An isoleucine sits midway along a strand near the C-terminus of the target, a TerB family tellurite resistance protein from Saccharopolyspora. An 86-residue minibinder is modelled against this strand and the neighboring loops. All structures and binding outcomes here are predictions, with no experimental measurements behind them.

Target sequence: MSVTDRDTALPGTQQQDFTDALDQVLFHMGSALDEEQTAVVAAHLERGNVLPAAEAMASIGAARRRRMSREDRVLLRLVIETYDGDLTDIDRLDSQAVLDAPTVRIKAPRFLGLA

Starting binder: SVEVERDYENGYFTIDVRLNYFDEEDERLFRRAFRAMLLESEYSFEELLGIFLEQVEEMWDSLSPEERENAIRVKRAMIETYEELQ

Folding the sequences together gives this model.
Amino acid sequence: MSVTDRDTALPGTQQQDFTDALDQVLFHMGSALDEEQTAVVAAHLERGNVLPAAEAMASIGAARRRRMSREDRVLLRLVIETYDGDLTDIDRLDSQAVLDAPTVRIKAPRFLGLA
Amino acid sequence: SVEVERDYENGYFTIDVRLNYFDEEDERLFRRAFRAMLLESEYSFEELLGIFLEQVEEMWDSLSPEERENAIRVKRAMIETYEELQ
């Protein structure tokens, strides 16, 4: 039995679920992609090629340094991990989310020790 | 995330809150740190709340809905911590 015994699995169900979810991520990315980039990702999703779609979205998001919601980043990571893909760009995107995070600093002088 | 620093050499107490992620553990740490800050720093509750709110107001339009909710949760934590000390 080859390692490609996926013919007995239900790949269409998981791939379709990921395709539907990634289509939402593509919508959320909106203006972060130009027309050509959108067409490439959409073509991947139309064919059910969820791994290349997720990798492309992570790559474009990281290159643009656009904030993506945590939910969308978690989904991209899940798809890439599920299909044993390249995590480099999603790792970069997560790192950017930390570095670019809106931060509030509450800084106060401490009592000088009279108590 | 929440980061806390006491700078004994320069005499400052700092709490940094990253609004992109603020889970239950972060909130517990924040409440503990803010309680300590109220007891150890020269600033009043009103001054500390003002420092927080001024920054949030400045960035508000750029915050996502989740980040806005996290800012609200931090504000609530500050108020409740102060009320517990009264």

The binder's second strand pairs with the target strand through backbone hydrogen bonds, while binder residues Phe30, Met37, Phe52 and Met78 surround that isoleucine, target Ile106. Below, target residues are labelled as such, and all others belong to the binder. Each mutant is built on and compared with the baseline, the best design so far.

## Mutant 1

The short version for Leu19Tyr with Tyr21Asp: likely worse binding. Leu19, just past the second strand, makes a backbone hydrogen bond with target Pro102 and rests against target Val104, while Tyr21 has no stable contact. The mutant cannot be placed reliably, so crowding by the larger Tyr19 is only a guess.

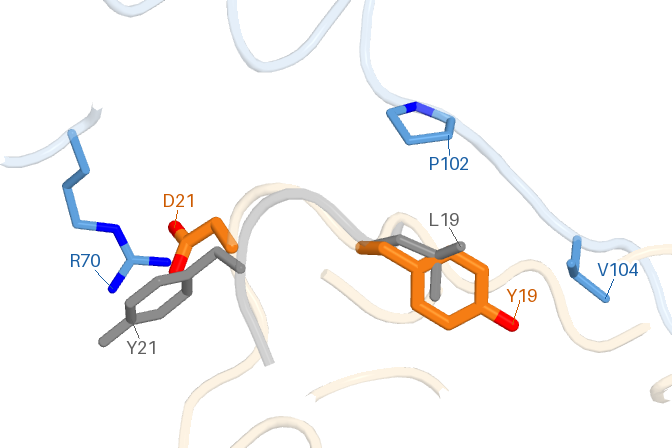
Leu19Tyr and Tyr21Asp, with old side chains gray, new ones orange, and target Arg70, Pro102 and Val104 blue. Dashes in these pictures mark polar contacts in a single prediction; the description keeps to bonds found in a majority of the models.

## Mutant 2

The Val17Gly, Arg18Ile mutant shows greatly reduced predicted binding. Val17 pairs with the backbone of target Val104, and Arg18 lies against target Ala101 and Thr103. No dependable binding geometry emerges for the mutant. Glycine's flexibility may loosen the strand, although the two mutations are not separated.

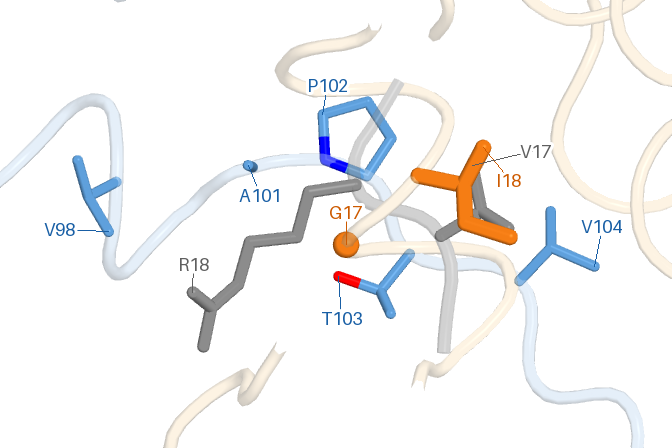
Val17Gly and Arg18Ile, laid onto the baseline's pose near target Ala101, Thr103 and Val104.

## Mutant 3

Phe13Met with Tyr21Glu has a neutral influence on predicted binding. Methionine preserves both the backbone bond to target Ala108 and the packing against target Arg110. Glu21 adds a salt bridge to target Arg70, yet the pair brings no net benefit and is not kept.

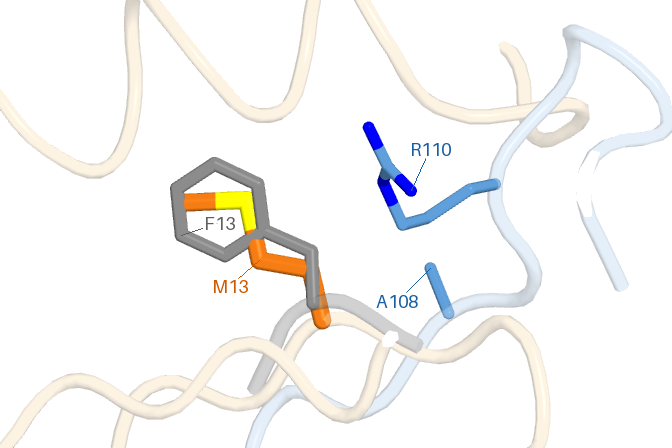
Phe13Met beside target Ala108 and Arg110.

## Mutant 4

The Ser64Phe mutant is predicted to bind far more avidly than the baseline. Serine in this binder loop only grazes target Arg67, whereas phenylalanine lies across target Arg67, Met68 and Ser69. The broad ring probably buries loop surface that serine cannot reach, since even polar residues offer carbon atoms for packing. This mutant becomes the baseline.

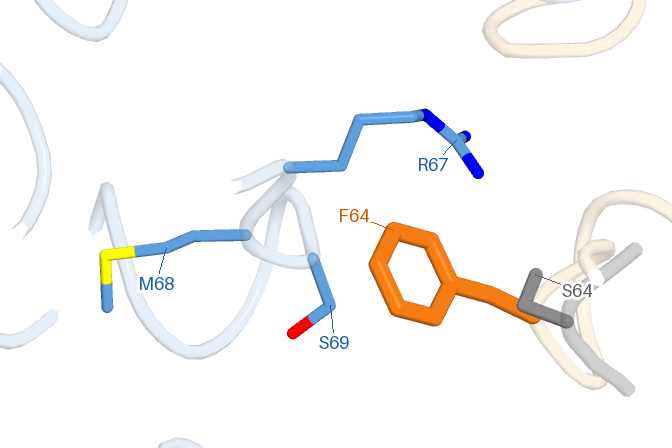
Ser64Phe beside target Arg67, Met68 and Ser69.

## Mutant 5

Given Tyr43Leu and Phe64Ser, the mutant is expected to fall far short of the baseline in binding. Leu43 still meets target Ala108 and Pro109, but Ser64 gives up the target loop. Losing the ring is the likelier cause, and new contacts from Tyr21 and Met37 do not compensate.

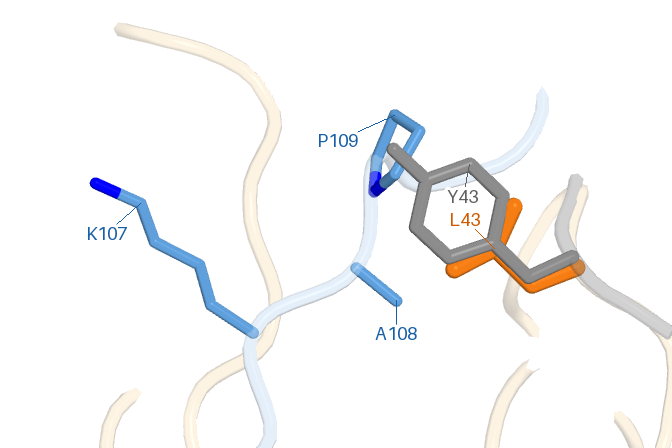
Tyr43Leu near target Lys107, Ala108 and Pro109.

## Mutant 6

Under Phe52Trp and Glu67Tyr, predicted affinity goes down sharply. Trp52 retains contact with target Val104 and Ile106. Tyr67 stays against target Pro102 but trades a salt bridge with target Arg67 for a hydrogen bond to the backbone of target Met68. Either the lost charge pair or tryptophan's bulk could be responsible.

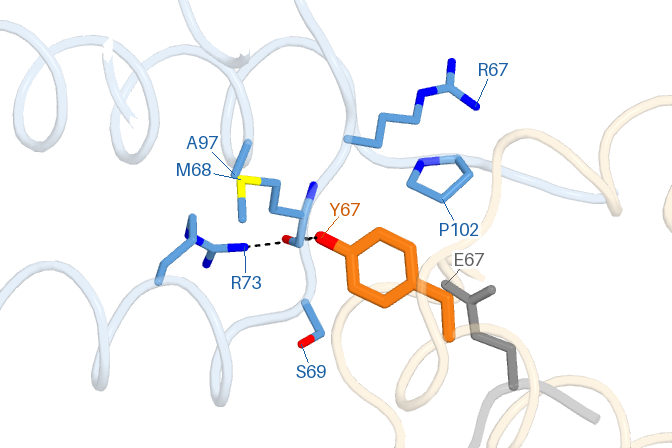
Glu67Tyr near target Arg67, Met68 and Pro102.

## Mutant 7

For Phe13Leu with Phe64Thr, the prediction is much worse binding. Leu13 keeps the contacts with target Ala108 and Arg110, while Thr64 merely brushes target Arg67. Threonine is probably too short to cover the target loop as phenylalanine does.

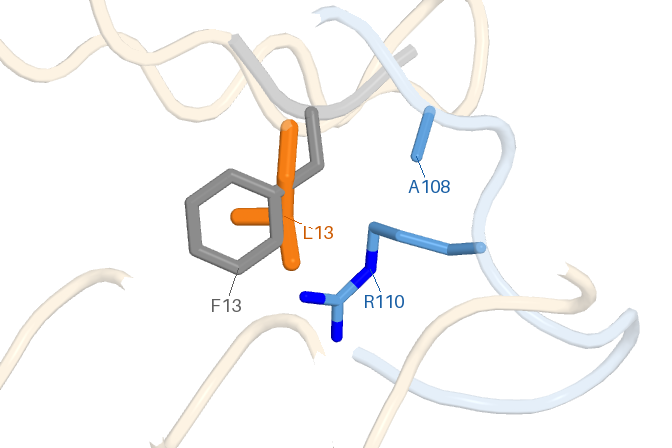
Phe13Leu beside target Ala108 and Arg110.

## Mutant 8

The Asn20Val mutant shows reduced predicted binding. Both side chains touch target Ala101, so the contacts do not explain the loss. One possibility is that this binder loop needs a backbone shape that asparagine adopts more readily than β-branched valine.

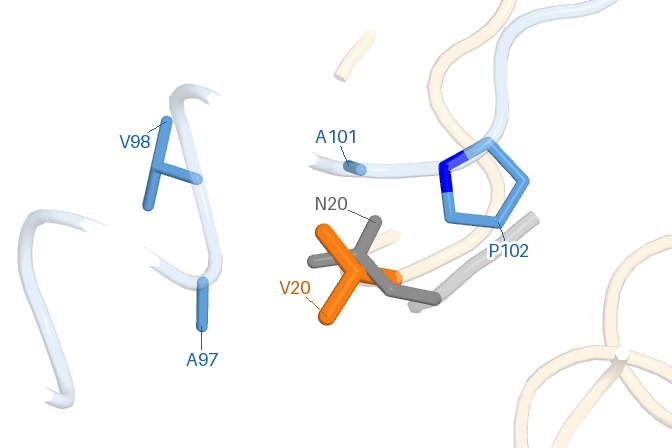
Asn20Val near target Ala97, Val98, Ala101 and Pro102.

## Mutant 9

Tyr21Gln has a neutral influence on modelled binding. Neither side chain holds a lasting contact with the target, which suggests that an aromatic ring is dispensable here. The baseline retains tyrosine.

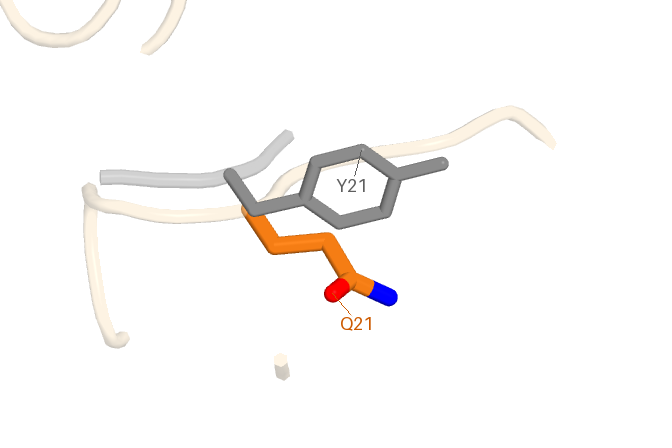
Tyr21Gln, with no target residue close enough to be drawn.

## Mutant 10

The Asn20Gly, Phe64Ser mutant is predicted to bind far less avidly than the baseline. Positions 18 and 20 both lose their packing against target Ala101, and Ser64 again leaves the target loop uncovered. Both mutations may contribute.

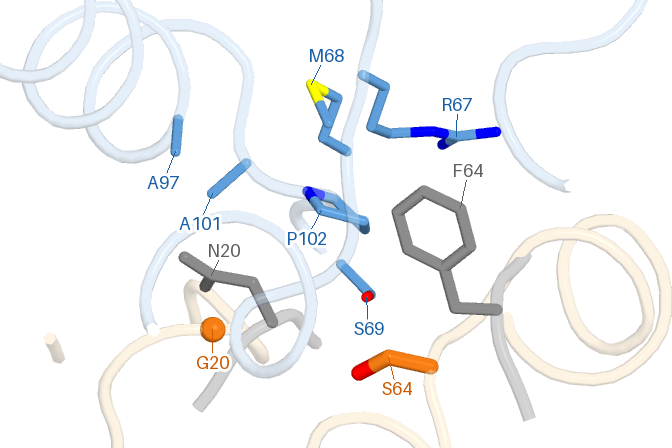
Asn20Gly and Phe64Ser with target Arg67, Met68, Ser69, Ala101 and Pro102.

## Mutant 11

Given Arg18Pro and Pro65Asp, the mutant is expected to surpass the baseline in binding. The contacts offer little explanation. Pro18 only skims target Ala101 through Thr103, and position 65 stays off the target, though Tyr21 now reaches target Arg70. Proline may stiffen the strand's end, or the more negative charge may suit this arginine-rich site. Both mutations are carried forward.

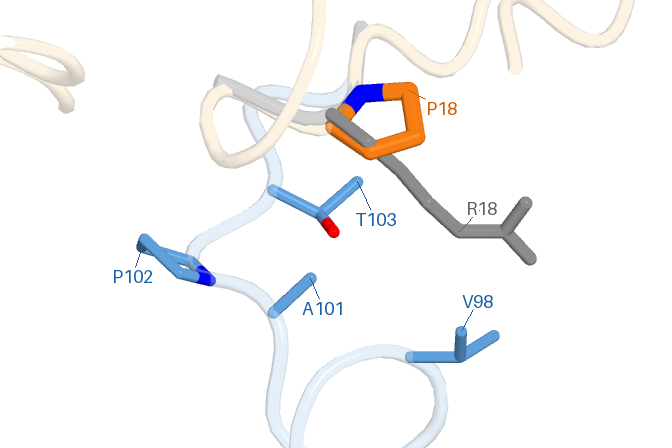
Arg18Pro near target Ala101, Pro102 and Thr103.

## Mutant 12

Under Val17Asn and Tyr21Gln, predicted affinity goes up. Asn17 keeps the backbone pairing with target Val104 and adds a side-chain hydrogen bond to that residue's backbone. Gln21 lets go of target Arg70, while Asp16 gains contact with target Thr103. The neutral result for Tyr21Gln alone points toward Asn17, although it comes from an earlier baseline. Both mutations are kept.

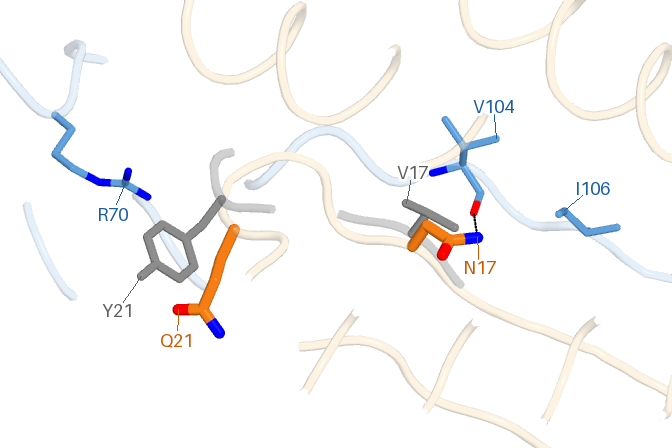
Val17Asn and Tyr21Gln with target Arg70, Val104 and Ile106.

## Mutant 13

The short version for Ile15Val with Ser41Lys: much worse predicted binding. Val15 still pairs with target Ile106, but Lys41 loses serine's light touch on target Ala108 through Phe111, and Tyr8 and Tyr12 lose packing there too. The smaller valine may leave a gap, or lysine may be repelled by target Arg110.

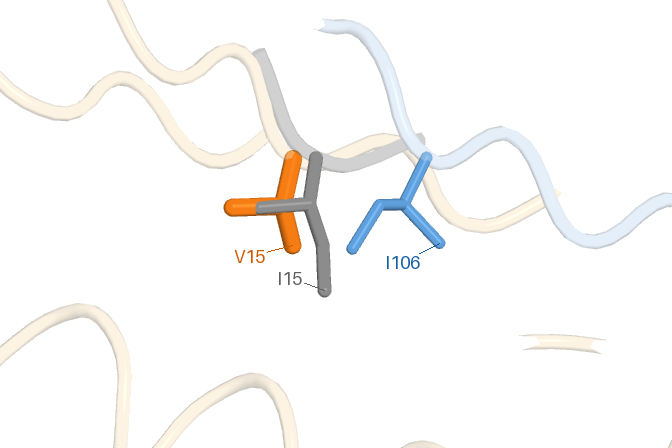
Ile15Val beside target Ile106.

## Mutant 14

The Tyr12Asp, Pro18Arg mutant shows essentially unchanged predicted binding. Asp12 exchanges packing against target Ala108 and Pro109 for a salt bridge with target Lys107, and Arg18 regains target Thr103. Asn17 loses its extra hydrogen bond. Gains and losses may cancel, and the baseline stands.

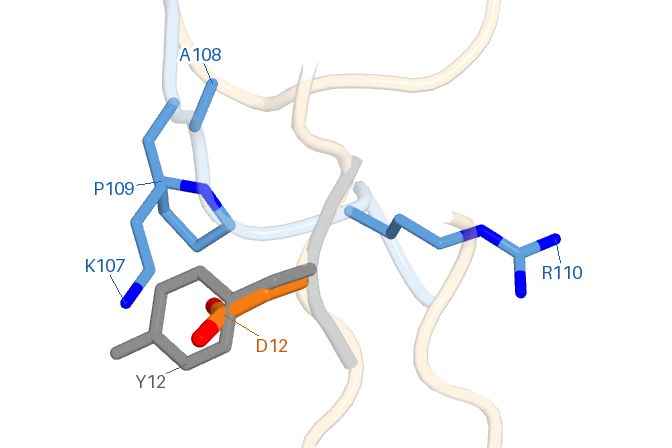
Tyr12Asp near target Lys107, Ala108 and Pro109.

## Mutant 15

Asp16Ile with Met37Leu has a neutral influence on computed binding. Ile16 replaces the salt bridge to target Arg105 with packing against the same residue, and Leu37 maintains the hydrophobic contact with target Ile106. The extra Asn17 bond again disappears without net cost, so it seems inessential. Neither mutation is kept.

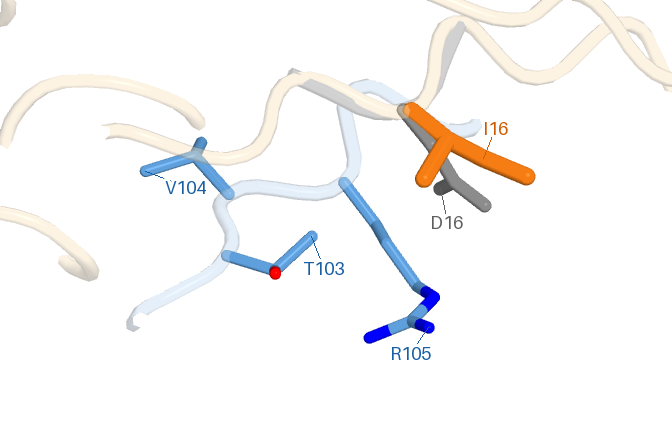
Asp16Ile near target Thr103, Val104 and Arg105.

## Mutant 16

The Glu42Trp, Phe64Asn mutant is predicted to bind far less avidly than the baseline. Trp42 preserves the backbone bond to target Pro109 and the packing against target Pro109 and Phe111. Asn64 scarcely reaches target Arg67 and Ser69, which again implicates the missing ring without clearing tryptophan.

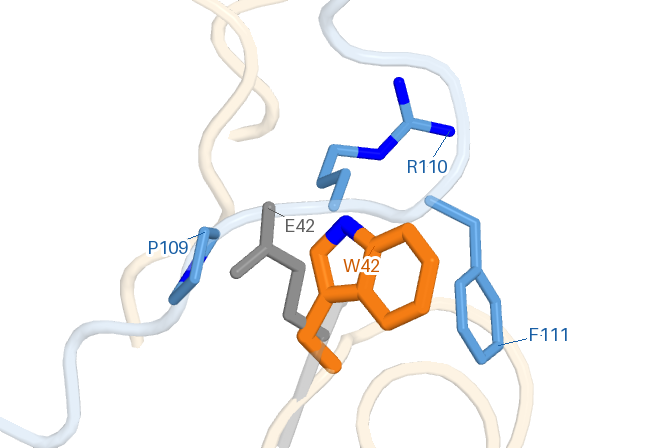
Glu42Trp near target Pro109, Arg110 and Phe111.

## Mutant 17

Given Ser62Gln and Glu66Trp, binding is expected to fall well short of the baseline. The hydrogen bond from the Ser62 backbone to target Arg67 disappears, as does that between Glu66 and the backbone of target Arg70. Trp66 lies against target Ser69 and Arg70, but Asp16, Asn17 and Leu19 all lose contacts, suggesting that the added bulk shifts the binder.

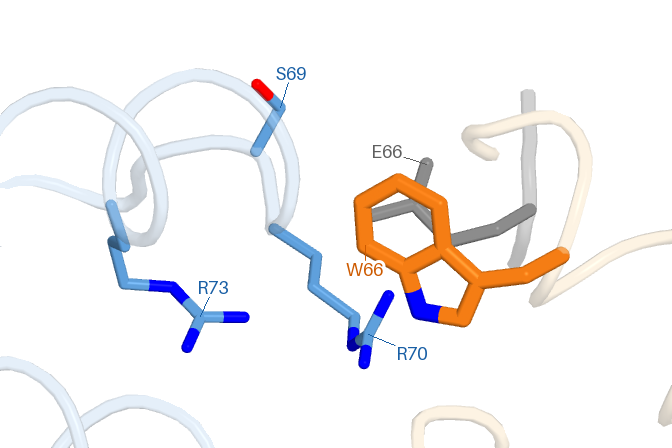
Glu66Trp near target Ser69, Arg70 and Arg73.

## Mutant 18

Under Phe52Val, predicted affinity holds steady. Valine still reaches target Val104 and Ile106, and Asn17 gains packing against target Val104 as Gln55 loses it. A smaller hydrophobic side chain apparently suffices here. The baseline keeps phenylalanine.

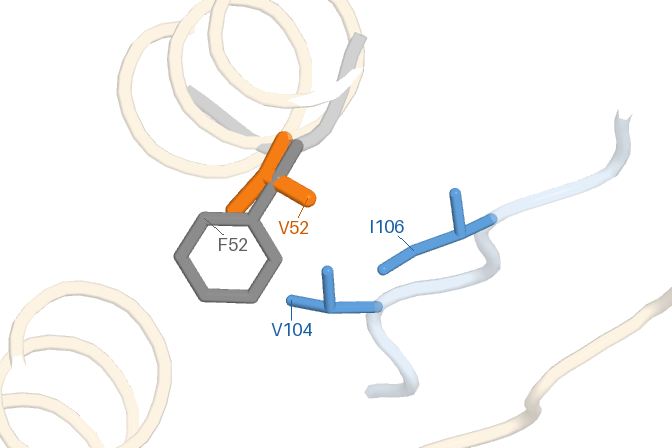
Phe52Val beside target Val104 and Ile106.

## Mutant 19

For Leu48Asp with Met59Arg, the prediction is worse binding. Leu48 has only a faint contact with target Ile106, whereas Asp48 presses against it. Arg59 gives up methionine's packing against target Val104 for a hydrogen bond to the backbone of target Thr103. Both put charge near hydrophobic surface, where shedding water is probably costly.

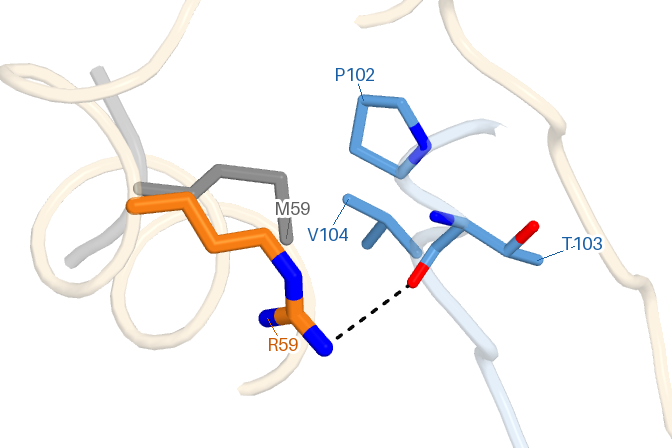
Met59Arg near target Pro102, Thr103 and Val104.

## What the target wants

The best design is mutant 12, which carries Val17Asn, Arg18Pro, Tyr21Gln, Ser64Phe and Pro65Asp and is predicted to bind far better than the starting binder.

Final sequence: SVEVERDYENGYFTIDNPLNQFDEEDERLFRRAFRAMLLESEYSFEELLGIFLEQVEEMWDSLFDEERENAIRVKRAMIETYEELQ

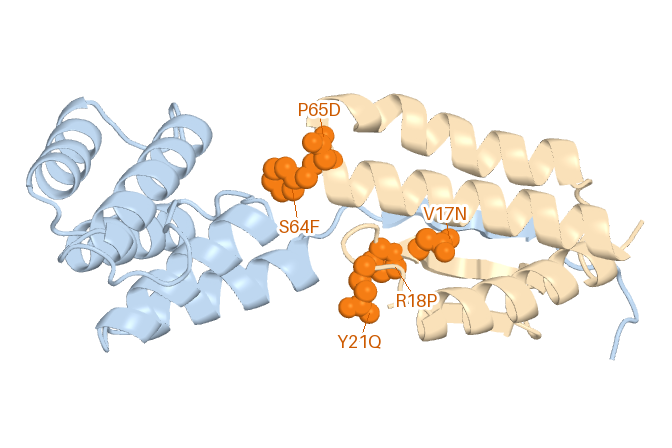
The final complex, with the target pale blue, the binder pale orange and the side chains that differ from the start as orange spheres.

The predictions favor a binder whose backbone, at positions 11, 13, 15, 17 and 19, pairs with the target from Arg110 back to Pro102, while hydrophobic side chains at 30, 37, 52, 59 and 78 cover target Val104 and Ile106. The clearest side-chain preference is phenylalanine at 64, against target Arg67 through Ser69. It gives a large predicted gain alone, and every mutant that replaces it with a small polar residue fares far worse.

The models also favor keeping Asn20 and, on the less certain evidence of paired mutations, Ile15, Asn17, Leu19, Ser41, Ser62, Glu66 and Glu67, along with the combination of Pro18 and Asp65. Position 21 accepts glutamine and position 52 valine, while 12, 13, 16, 18 and 37 appear to allow some variation. The predictions argue against glycine in the pairing strand, charge beside the hydrophobic patch, and bulky replacements that break the polar contacts with target Arg67 and Arg70.